# Fitting an antibody to a charged patch on a DsbA-family protein

Arginine is an awkward thing to grip: its charged tip needs water or a polar partner, while its long stem and flat face can settle against nonpolar groups. This site, on a predicted DsbA-family dithiol-disulfide isomerase from Mycobacteriaceae, mixes several arginines with acidic side chains. The binder is an antibody Fv. Every structure and binding effect here is computed rather than measured.

Target: MRTIEVFADVLCPFTHVGLRTLVDRRNRSGRTEPRLRIRAWPLELINGKPLDPHHVDAEIVALRAAVRPDLFTGLSVETFPTTSMAAYALTAAADRTGDPVLGEEVGLAVRHVLFEEGLDIGRSEIVAQIADRFGLKALDGKATSAAVEADWAEGRARGVIGSPHFLTEDGGSWFCPSLAISRDDVGNFVVAWKTDSEAFVESVFG

Starting antibody: VH: EVQLQQSGPELVKPGASVKISCKTSGYTSTNYFMYWVKQSHGKSLEWIGGIDYADGYASYNQNFKGKATLTVDRSSSTAYMELRSLTSEDSAVYYCARASLRVPSGLEHWGQGTSVTVSS VL: DIVMTQSQKFMSTSVGDRVSVTCKASQNIYSYLAWYQQKPGQSPKALIYSASIRASGVPDRFTGSGSGTDFTLTISNVQSEDLAEYFCQQDYKAPFTFGGGTKLEIK

The predicted pose of the binder on its target:
Amino acid sequence: MRTIEVFADVLCPFTHVGLRTLVDRRNRSGRTEPRLRIRAWPLELINGKPLDPHHVDAEIVALRAAVRPDLFTGLSVETFPTTSMAAYALTAAADRTGDPVLGEEVGLAVRHVLFEEGLDIGRSEIVAQIADRFGLKALDGKATSAAVEADWAEGRARGVIGSPHFLTEDGGSWFCPSLAISRDDVGNFVVAWKTDSEAFVESVFG
Amino acid sequence: EVQLQQSGPELVKPGASVKISCKTSGYTSTNYFMYWVKQSHGKSLEWIGGIDYADGYASYNQNFKGKATLTVDRSSSTAYMELRSLTSEDSAVYYCARASLRVPSGLEHWGQGTSVTVSS
Amino acid sequence: DIVMTQSQKFMSTSVGDRVSVTCKASQNIYSYLAWYQQKPGQSPKALIYSASIRASGVPDRFTGSGSGTDFTLTISNVQSEDLAEYFCQQDYKAPFTFGGGTKLEIK
Repeated sequence: MRTIEVFADVLCPFTHVGLRTLVDRRNRSGRTEPRLRIRAWPLELINGKPLDPHHVDAEIVALRAAVRPDLFTGLSVETFPTTSMAAYALTAAADRTGDPVLGEEVGLAVRHVLFEEGLDIGRSEIVAQIADRFGLKALDGKATSAAVEADWAEGRARGVIGSPHFLTEDGGSWFCPSLAISRDDVGNFVVAWKTDSEAFVESVFG
Repeated sequence: EVQLQQSGPELVKPGASVKISCKTSGYTSTNYFMYWVKQSHGKSLEWIGGIDYADGYASYNQNFKGKATLTVDRSSSTAYMELRSLTSEDSAVYYCARASLRVPSGLEHWGQGTSVTVSS
Repeated sequence: DIVMTQSQKFMSTSVGDRVSVTCKASQNIYSYLAWYQQKPGQSPKALIYSASIRASGVPDRFTGSGSGTDFTLTISNVQSEDLAEYFCQQDYKAPFTFGGGTKLEIK
């Protein structure tokens, strides 16, 4: 089973789009691989504070306007998680199984529940509902912290600079290869598709 | 505007093969999927398979493995489907349809259909 | 294979009515559902993708809803040109299967 590693924050809206778009392309071509091995890039810990829900909402407005009007159907600022750690407890448990299909499906499911169903994946009871669907048990807090810190340390050692950051089997390193993000003169987010890079696509599927 | 023009009707004998073409006009990008769909008379639509126009990777519905072969000729912007060992159950209208690689859009562009009649 | 079921094969209505066409998937397909309209003698035409997003040029009276396994195409203020057969299709997992179709008749 071919895999592609991605270091990713579970609460990052650009990551949600990036993972969804890549998996959609794989599936719509009728391929079953590569599968995503989703590693933690814990922005909450890196920044030393929770993600700001209003900042995330502004990013989502731009993403819907410019690239994916079909996504972010459930999110509200009031229910945005104050921590990513409950979600990492589940995604780390899935990664520990060594099953790349399960690891990918769980990573996509936690993001779907947050961004498309609007449920607070910072709450352990919401995460437990997702875990039951996959026959998994989330890690305890100590094991979660250890797993997240290990992924973060490995990501730094391998040159990861943000979320999403893809590392392909051919040795390619691709930070946010699908989306260009900037601000206009009044400070609004401007998002566009990057010029479709044959190099990234070939690195992934070739 | 993208247009898909399919080859004309086919009347053939059992055991024969046919090759249906689907030519794209308008925009010349290679960043799309070309799907093929069967519609038997009075029946629903059935996905036969698809081909990634960018690299020619083809995938098939298990029911059509050995029956259908998908290819593309990028220089002429033409996709092909060959159906072999035809029986009366292969009599149907066959559509090509394409979708964008980037933006979910369903199958926005459909060919006009190619009628295949297998008479025995 | 994912089975897509449209339980109503025929529906009859009048101009100005509201009708709903349903589609059920045999497993969770999230929002990977499209709706197509096929008028007599014509190729299918995309109406809705991603369960709820209208395709280009589709009138506002067509709306899609649902996620998971249960999906609905709603036609408000039905017009005489809406005489057609309506198909759902999942594009979550190959093979990308279609529903059996619902033929809408206008009185």

Numbering runs sequentially along each chain, and antibody residues always carry a VH or VL label.

At the start, VH Phe33 lies across target Arg25, Arg28 and Ser29. VH Asp52 forms salt bridges with target Arg25 and Arg31, and VH Asp55 also pairs with the latter.

## Round 1: VH p.Tyr57Phe, p.Leu101Thr and p.Arg102Tyr

Combining VH p.Tyr57Phe, p.Leu101Thr and p.Arg102Tyr is likely an improvement in predicted binding. VH positions 57 and 101 stay against target Arg31 and Arg25, respectively. VH Tyr102 keeps the arginine's contacts with target Trp193 and Lys194, reaches Thr21 and hydrogen-bonds to Arg68 through its own backbone.

Contacts also appear at target Ser197, Glu198 and Val201, though VH Asp52 loses target Arg31. The broader footprint may explain the gain, but no single replacement can claim it. All three carry forward.

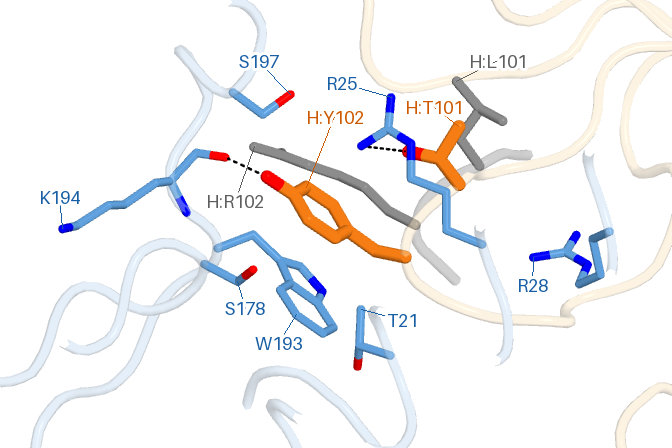
VH p.Arg102Tyr and p.Leu101Thr, with old side chains gray and new ones orange, near target Thr21, Arg25, Trp193 and Lys194 in blue. Throughout, dashed lines are the polar contacts of just the one model drawn; the text goes by what most predictions agree on, which may be fewer bonds.

## Round 2: VH p.Asn31Tyr, VH p.Pro104Tyr and VL p.Ile53Phe

Under VH p.Asn31Tyr, VH p.Pro104Tyr and VL p.Ile53Phe, predicted affinity moves sharply downward. VH position 31 trades hydrogen bonds to target Thr195 and Ser197 for packing against Glu198, which loses its polar partners. VH Tyr104 still meets target Arg28, and VL Phe53 adds target Pro69. The bulky rings may disturb the polar network, though their effects cannot be separated.

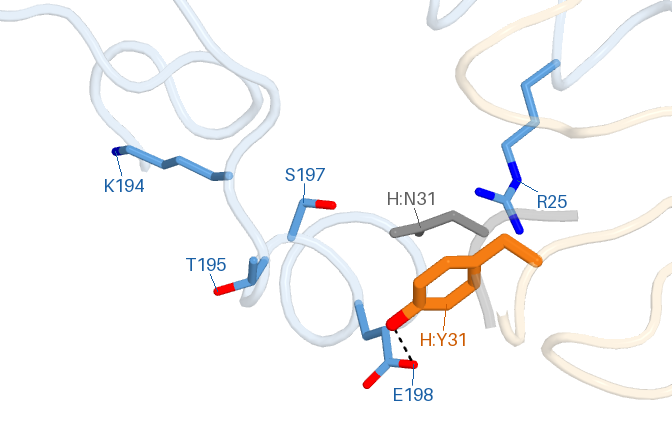
VH p.Asn31Tyr beside target Thr195, Ser197 and Glu198.

## Round 3: VH p.Ser59Gln, VH p.Val103Gln and VL p.Ser50His

If VH p.Ser59Gln, VH p.Val103Gln and VL p.Ser50His are tested together, they are expected to come out far behind the best design so far. VH Gln59 bonds to the target backbone at Arg28 and Gly30 instead of Ser29. VH Gln103 leaves target Trp193, and VL His50 lacks the serine's hydrogen bond to target Asp70. VH Tyr35 and VL Tyr32 lose hydrogen bonds too, suggesting that the larger side chains shift the fit.

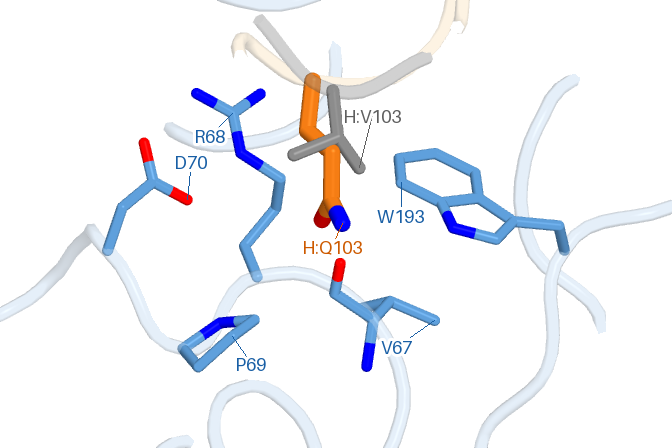
VH p.Val103Gln near target Arg68, Asp70 and Trp193.

## Round 4: VH p.Phe57Tyr, VH p.Val103Asp and VL p.Phe96Trp

The combination of VH p.Phe57Tyr, VH p.Val103Asp and VL p.Phe96Trp is likely a wash for modelled affinity. VH Tyr57 and VL Trp96 extend their packing to target Ser29 and Asn27, respectively. VH Asp103 gives up target Arg68 and only grazes Arg28 and Trp193. Gains and losses may cancel, and the round 1 design stays.

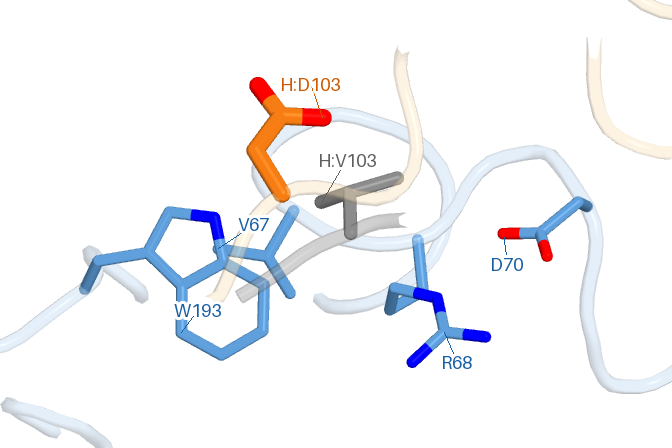
VH p.Val103Asp near target Val67, Arg68 and Trp193.

## Round 5: VH p.Phe57Asp and p.Ser59Thr

Under VH p.Phe57Asp and p.Ser59Thr, computed affinity falls steeply. Previously, VH Phe57 rests against target Arg31, and VH Ser59 bonds to the backbone of target Ser29. The variant cannot be placed reliably on the target, so there are no new contacts to explain the loss.

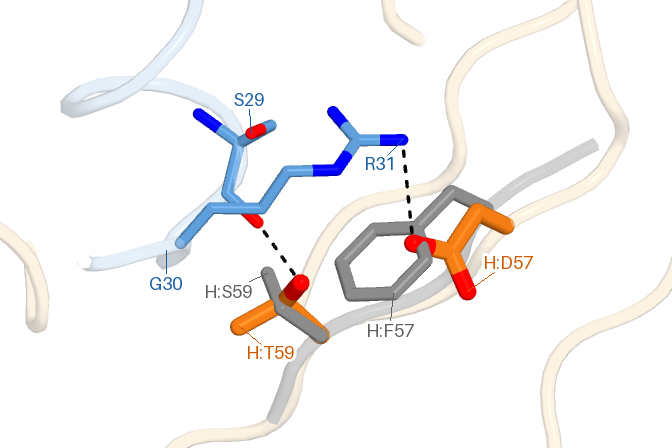
VH p.Ser59Thr and p.Phe57Asp beside target Ser29, Gly30 and Arg31.

## Round 6: VH p.Asp55Asn, p.Tyr102Asp and p.Val103Ile

Tested together, VH p.Asp55Asn, p.Tyr102Asp and p.Val103Ile are predicted to trail the best design so far. Neutral VH Asn55 loses the salt bridge to target Arg31. VH Asp102 pairs with target Arg25 but abandons Thr21, Arg68, Trp193 and Lys194, while VH Ile103 retains only target Trp193. The new charge pair apparently cannot repay these losses.

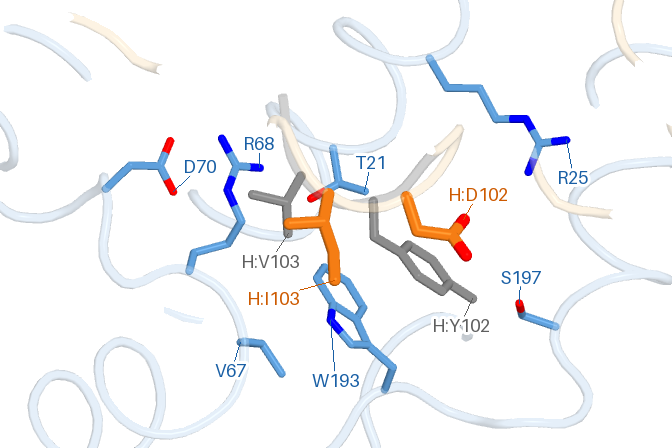
VH p.Tyr102Asp and p.Val103Ile among target Arg25, Arg68 and Trp193.

## Round 7: VH p.Tyr102Trp, VL p.Tyr32Val and VL p.Tyr92Ser

Joining VH p.Tyr102Trp, VL p.Tyr32Val and VL p.Tyr92Ser is likely a major setback for predicted binding. VH Trp102 still covers target Thr21 and Trp193 but lacks the hydrogen bonds to Arg68 and Lys194. VL Val32 loses target Asp24, and VL Ser92 drops a faint contact with target Asn27. Lost hydrogen bonds may outweigh a new salt bridge between VL Asp91 and target Arg28.

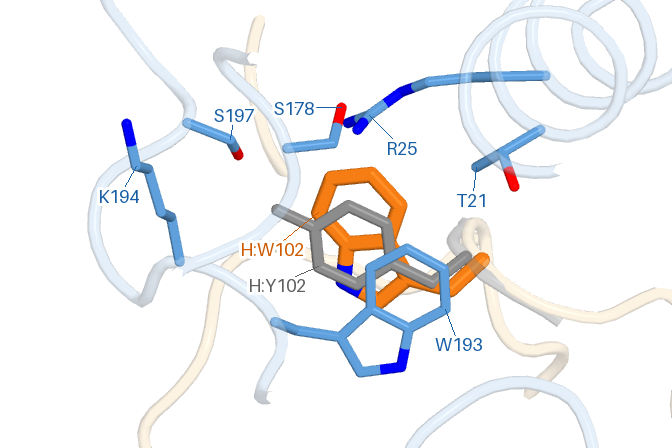
VH p.Tyr102Trp near target Thr21, Trp193 and Ser197.

## Round 8: VL p.Tyr32Leu

Under VL p.Tyr32Leu, modelled affinity moves downward. The tyrosine leans on target Asp24 and hydrogen-bonds to it, whereas leucine finds no lasting partner. VL Ser50 also loses its bond to target Asp70. A hydroxyl suits a carboxylate, so a purely hydrocarbon side chain is probably a poor substitute.

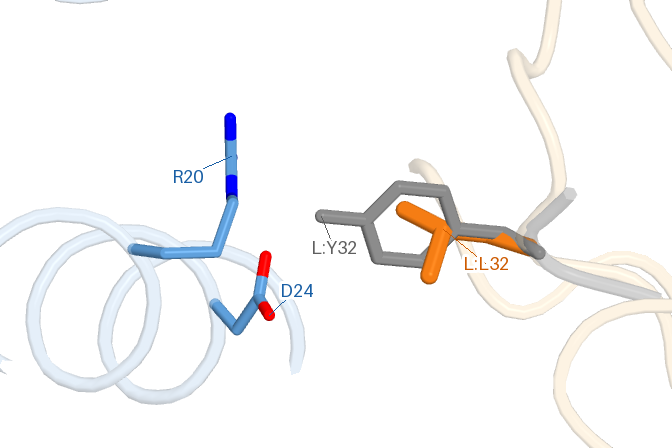
VL p.Tyr32Leu beside target Arg20 and Asp24.

## Round 9: VH p.Tyr102Arg

If VH p.Tyr102Arg is tested, it is expected to come out far ahead of the best design so far. The restored arginine keeps the packing against target Trp193 and the hydrogen bonds with Arg68 and Lys194. Contact with target Thr21 disappears, as do those of VH Val103 with target Trp193 and VL Ser50 with target Asp70. These changes do not explain the gain. VH Arg102 carries forward alongside VH Phe57 and VH Thr101.

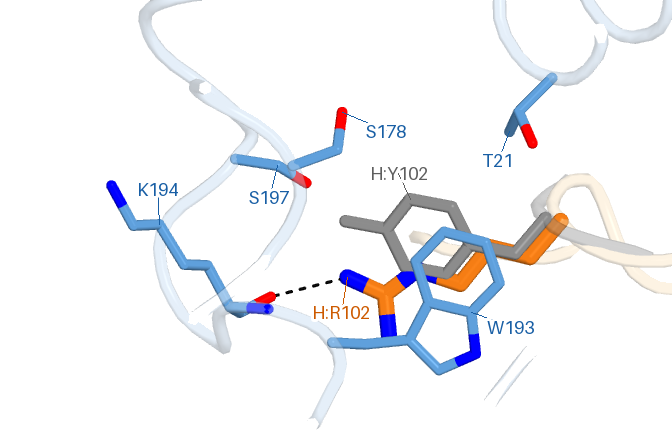
VH p.Tyr102Arg near target Thr21, Trp193 and Lys194.

## Round 10: VH p.Val103Leu

VH p.Val103Leu is likely a wash in predicted affinity. The longer side chain shifts from target Arg68 to Pro69. VH Pro104 takes up packing against that arginine, while VH Arg102 loses its backbone bond to it. The loop seems able to redistribute its contacts, and valine stays.

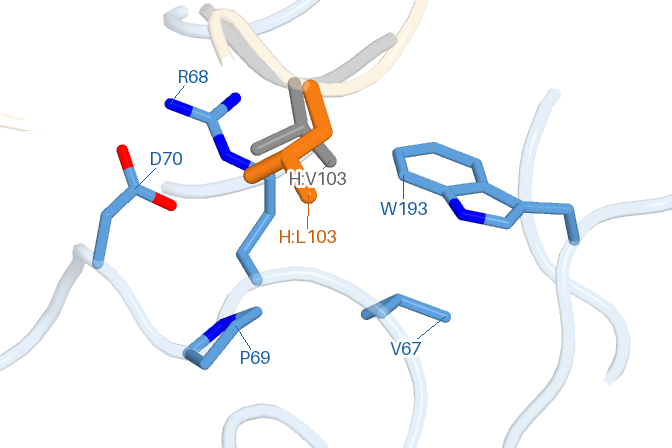
VH p.Val103Leu beside target Arg68 and Pro69.

## Round 11: VL p.Tyr32Asn

Under VL p.Tyr32Asn, predicted affinity drops sharply. The tyrosine now hydrogen-bonds to target Arg20 and Asp24, and asparagine holds neither. VH Val103 and VH Pro104 lose packing as well. Together with the leucine result, this suggests that neither polarity nor hydrophobic bulk is enough without tyrosine's reach.

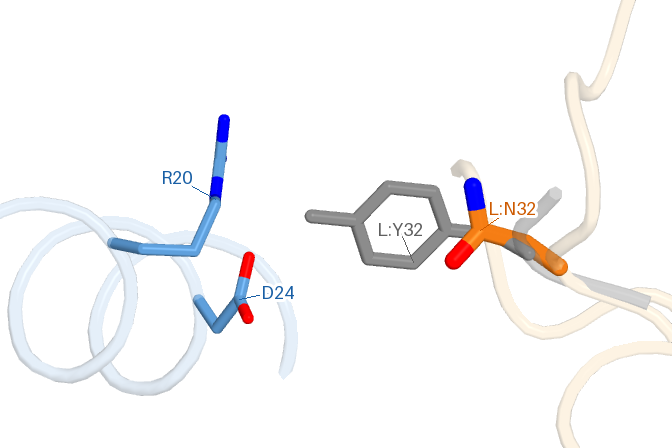
VL p.Tyr32Asn beside target Arg20 and Asp24.

## Round 12: VH p.Asn31Gly, VL p.Tyr92Gly and VL p.Phe96Tyr

In a test, VH p.Asn31Gly with VL p.Tyr92Gly and VL p.Phe96Tyr is expected to finish far behind the best design so far. VL Tyr96 exchanges packing against target Arg28 for a hydrogen bond to the Asn27 backbone, and VH Arg74 loses its salt bridge to target Glu198. The residues replaced by glycine only brush the target, so any cost there may come from looser loops.

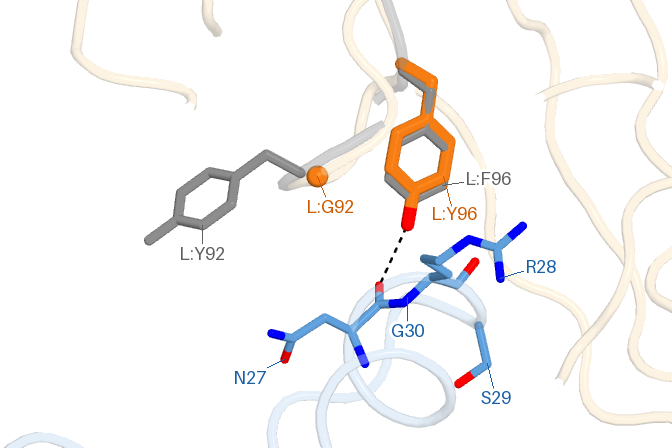
VL p.Phe96Tyr and p.Tyr92Gly near target Asn27 and Arg28.

## Round 13: VH p.Phe57Tyr and p.Arg102Trp

Pairing VH p.Phe57Tyr with p.Arg102Trp is likely a setback for computed binding. VH position 57 stays against target Arg31. VH Trp102 spreads over target Thr21, Trp193, Ser197 and Val201 but, as in round 7, forfeits the hydrogen bonds to Arg68 and Lys194. Wider packing seems a poor exchange, although tryptophan is not tested alone.

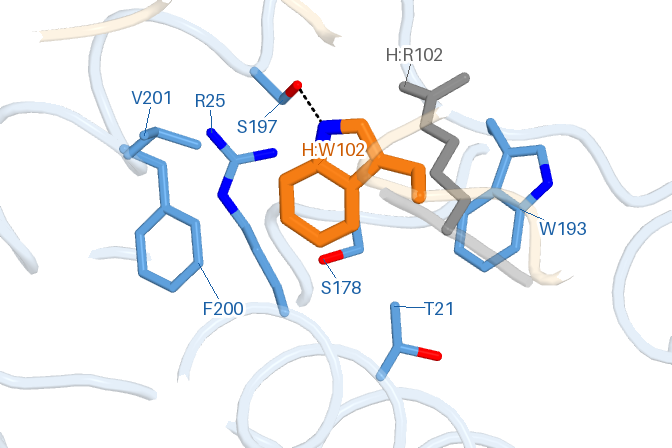
VH p.Arg102Trp among target Thr21, Trp193, Ser197 and Val201.

## Round 14: VH p.Val103Pro

Under VH p.Val103Pro, modelled affinity hardly moves. Proline keeps target Arg68 and adds Asp24, and VH Asp52 regains target Arg31. Against that, VH Arg102 loses its backbone bond to target Arg68, and VH Pro104 slides from target Arg28 to Pro69. The trade looks even, so valine stays.

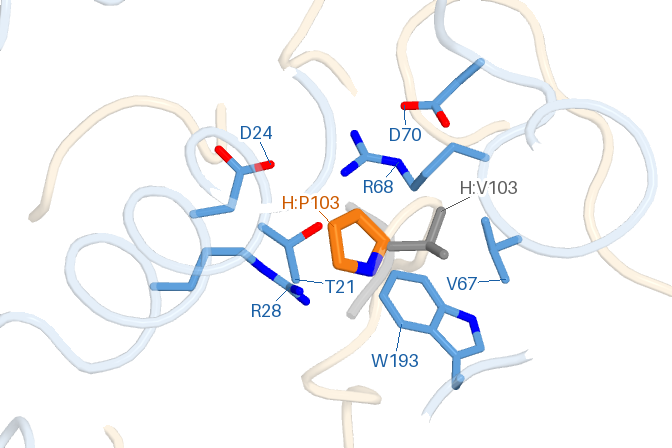
VH p.Val103Pro near target Asp24, Arg28 and Arg68.

## Round 15: VH p.Phe57Tyr and VL p.Phe96Leu

If VH p.Phe57Tyr and VL p.Phe96Leu are tested together, they are predicted to come out ahead of the best design so far. VH Tyr57 remains against target Arg31, while the smaller VL Leu96 only skims target Arg28. VH Asp52 recovers its salt bridge to target Arg31, and VH Pro104 gains target Arg68 and Asp70. Less bulk may let the loops settle, but neither replacement is isolated. Both are kept.

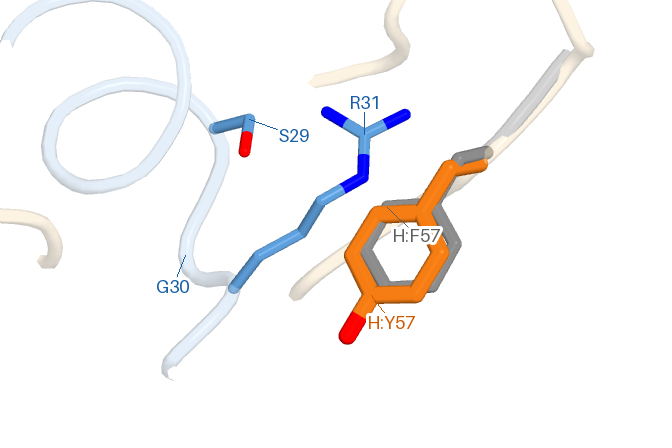
VH p.Phe57Tyr beside target Ser29, Gly30 and Arg31.

## The resulting design

The round 15 design is the best overall, with far better predicted binding than the start. Because VH positions 57 and 102 return to their starting residues, it differs only by VH p.Leu101Thr and VL p.Phe96Leu.

Final antibody: VH: EVQLQQSGPELVKPGASVKISCKTSGYTSTNYFMYWVKQSHGKSLEWIGGIDYADGYASYNQNFKGKATLTVDRSSSTAYMELRSLTSEDSAVYYCARASTRVPSGLEHWGQGTSVTVSS VL: DIVMTQSQKFMSTSVGDRVSVTCKASQNIYSYLAWYQQKPGQSPKALIYSASIRASGVPDRFTGSGSGTDFTLTISNVQSEDLAEYFCQQDYKAPLTFGGGTKLEIK

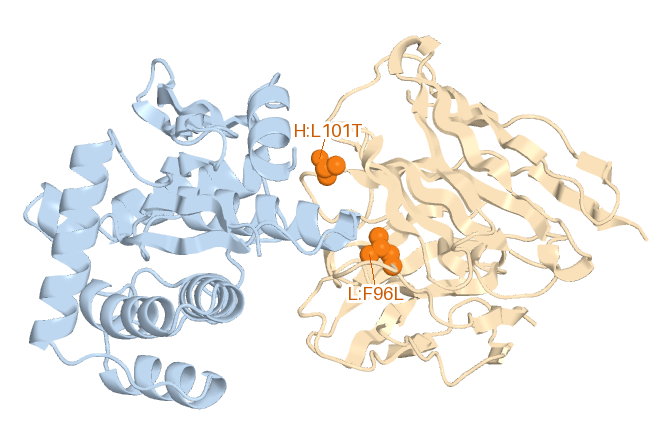
The whole complex, with the target pale blue, the antibody pale orange and side chains that differ from the start as orange spheres.

## What this target wants

The predictions favor surrounding the target's arginines with rings and polar partners. VH Phe33 and VH Tyr57 supply packing, while VH Asp52, VH Asp55 and VL Asp91 answer the charges of target Arg25, Arg31 and Arg28. VH Thr101 offers target Arg25 a hydrogen bond, VH Tyr35 and VH Ser59 hold the nearby backbone, and VH Arg74 pairs with target Glu198.

The clearest preferences, backed by single replacements, are tyrosine at VL 32, reaching target Arg20 and Asp24, and arginine at VH 102, beside target Trp193 and Lys194. VH 103 accepts valine, leucine or proline about equally. Leucine at VL 96 is favored in combination with VH Tyr57.

The predictions argue against shortening VL Tyr32 or putting an aromatic or acidic residue at VH 102. With less certainty, because the replacements come in groups, they also discourage neutralizing VH Asp55, swapping the ring at VH 57 for an acid, and adding bulky rings or glycines around the edge of the interface.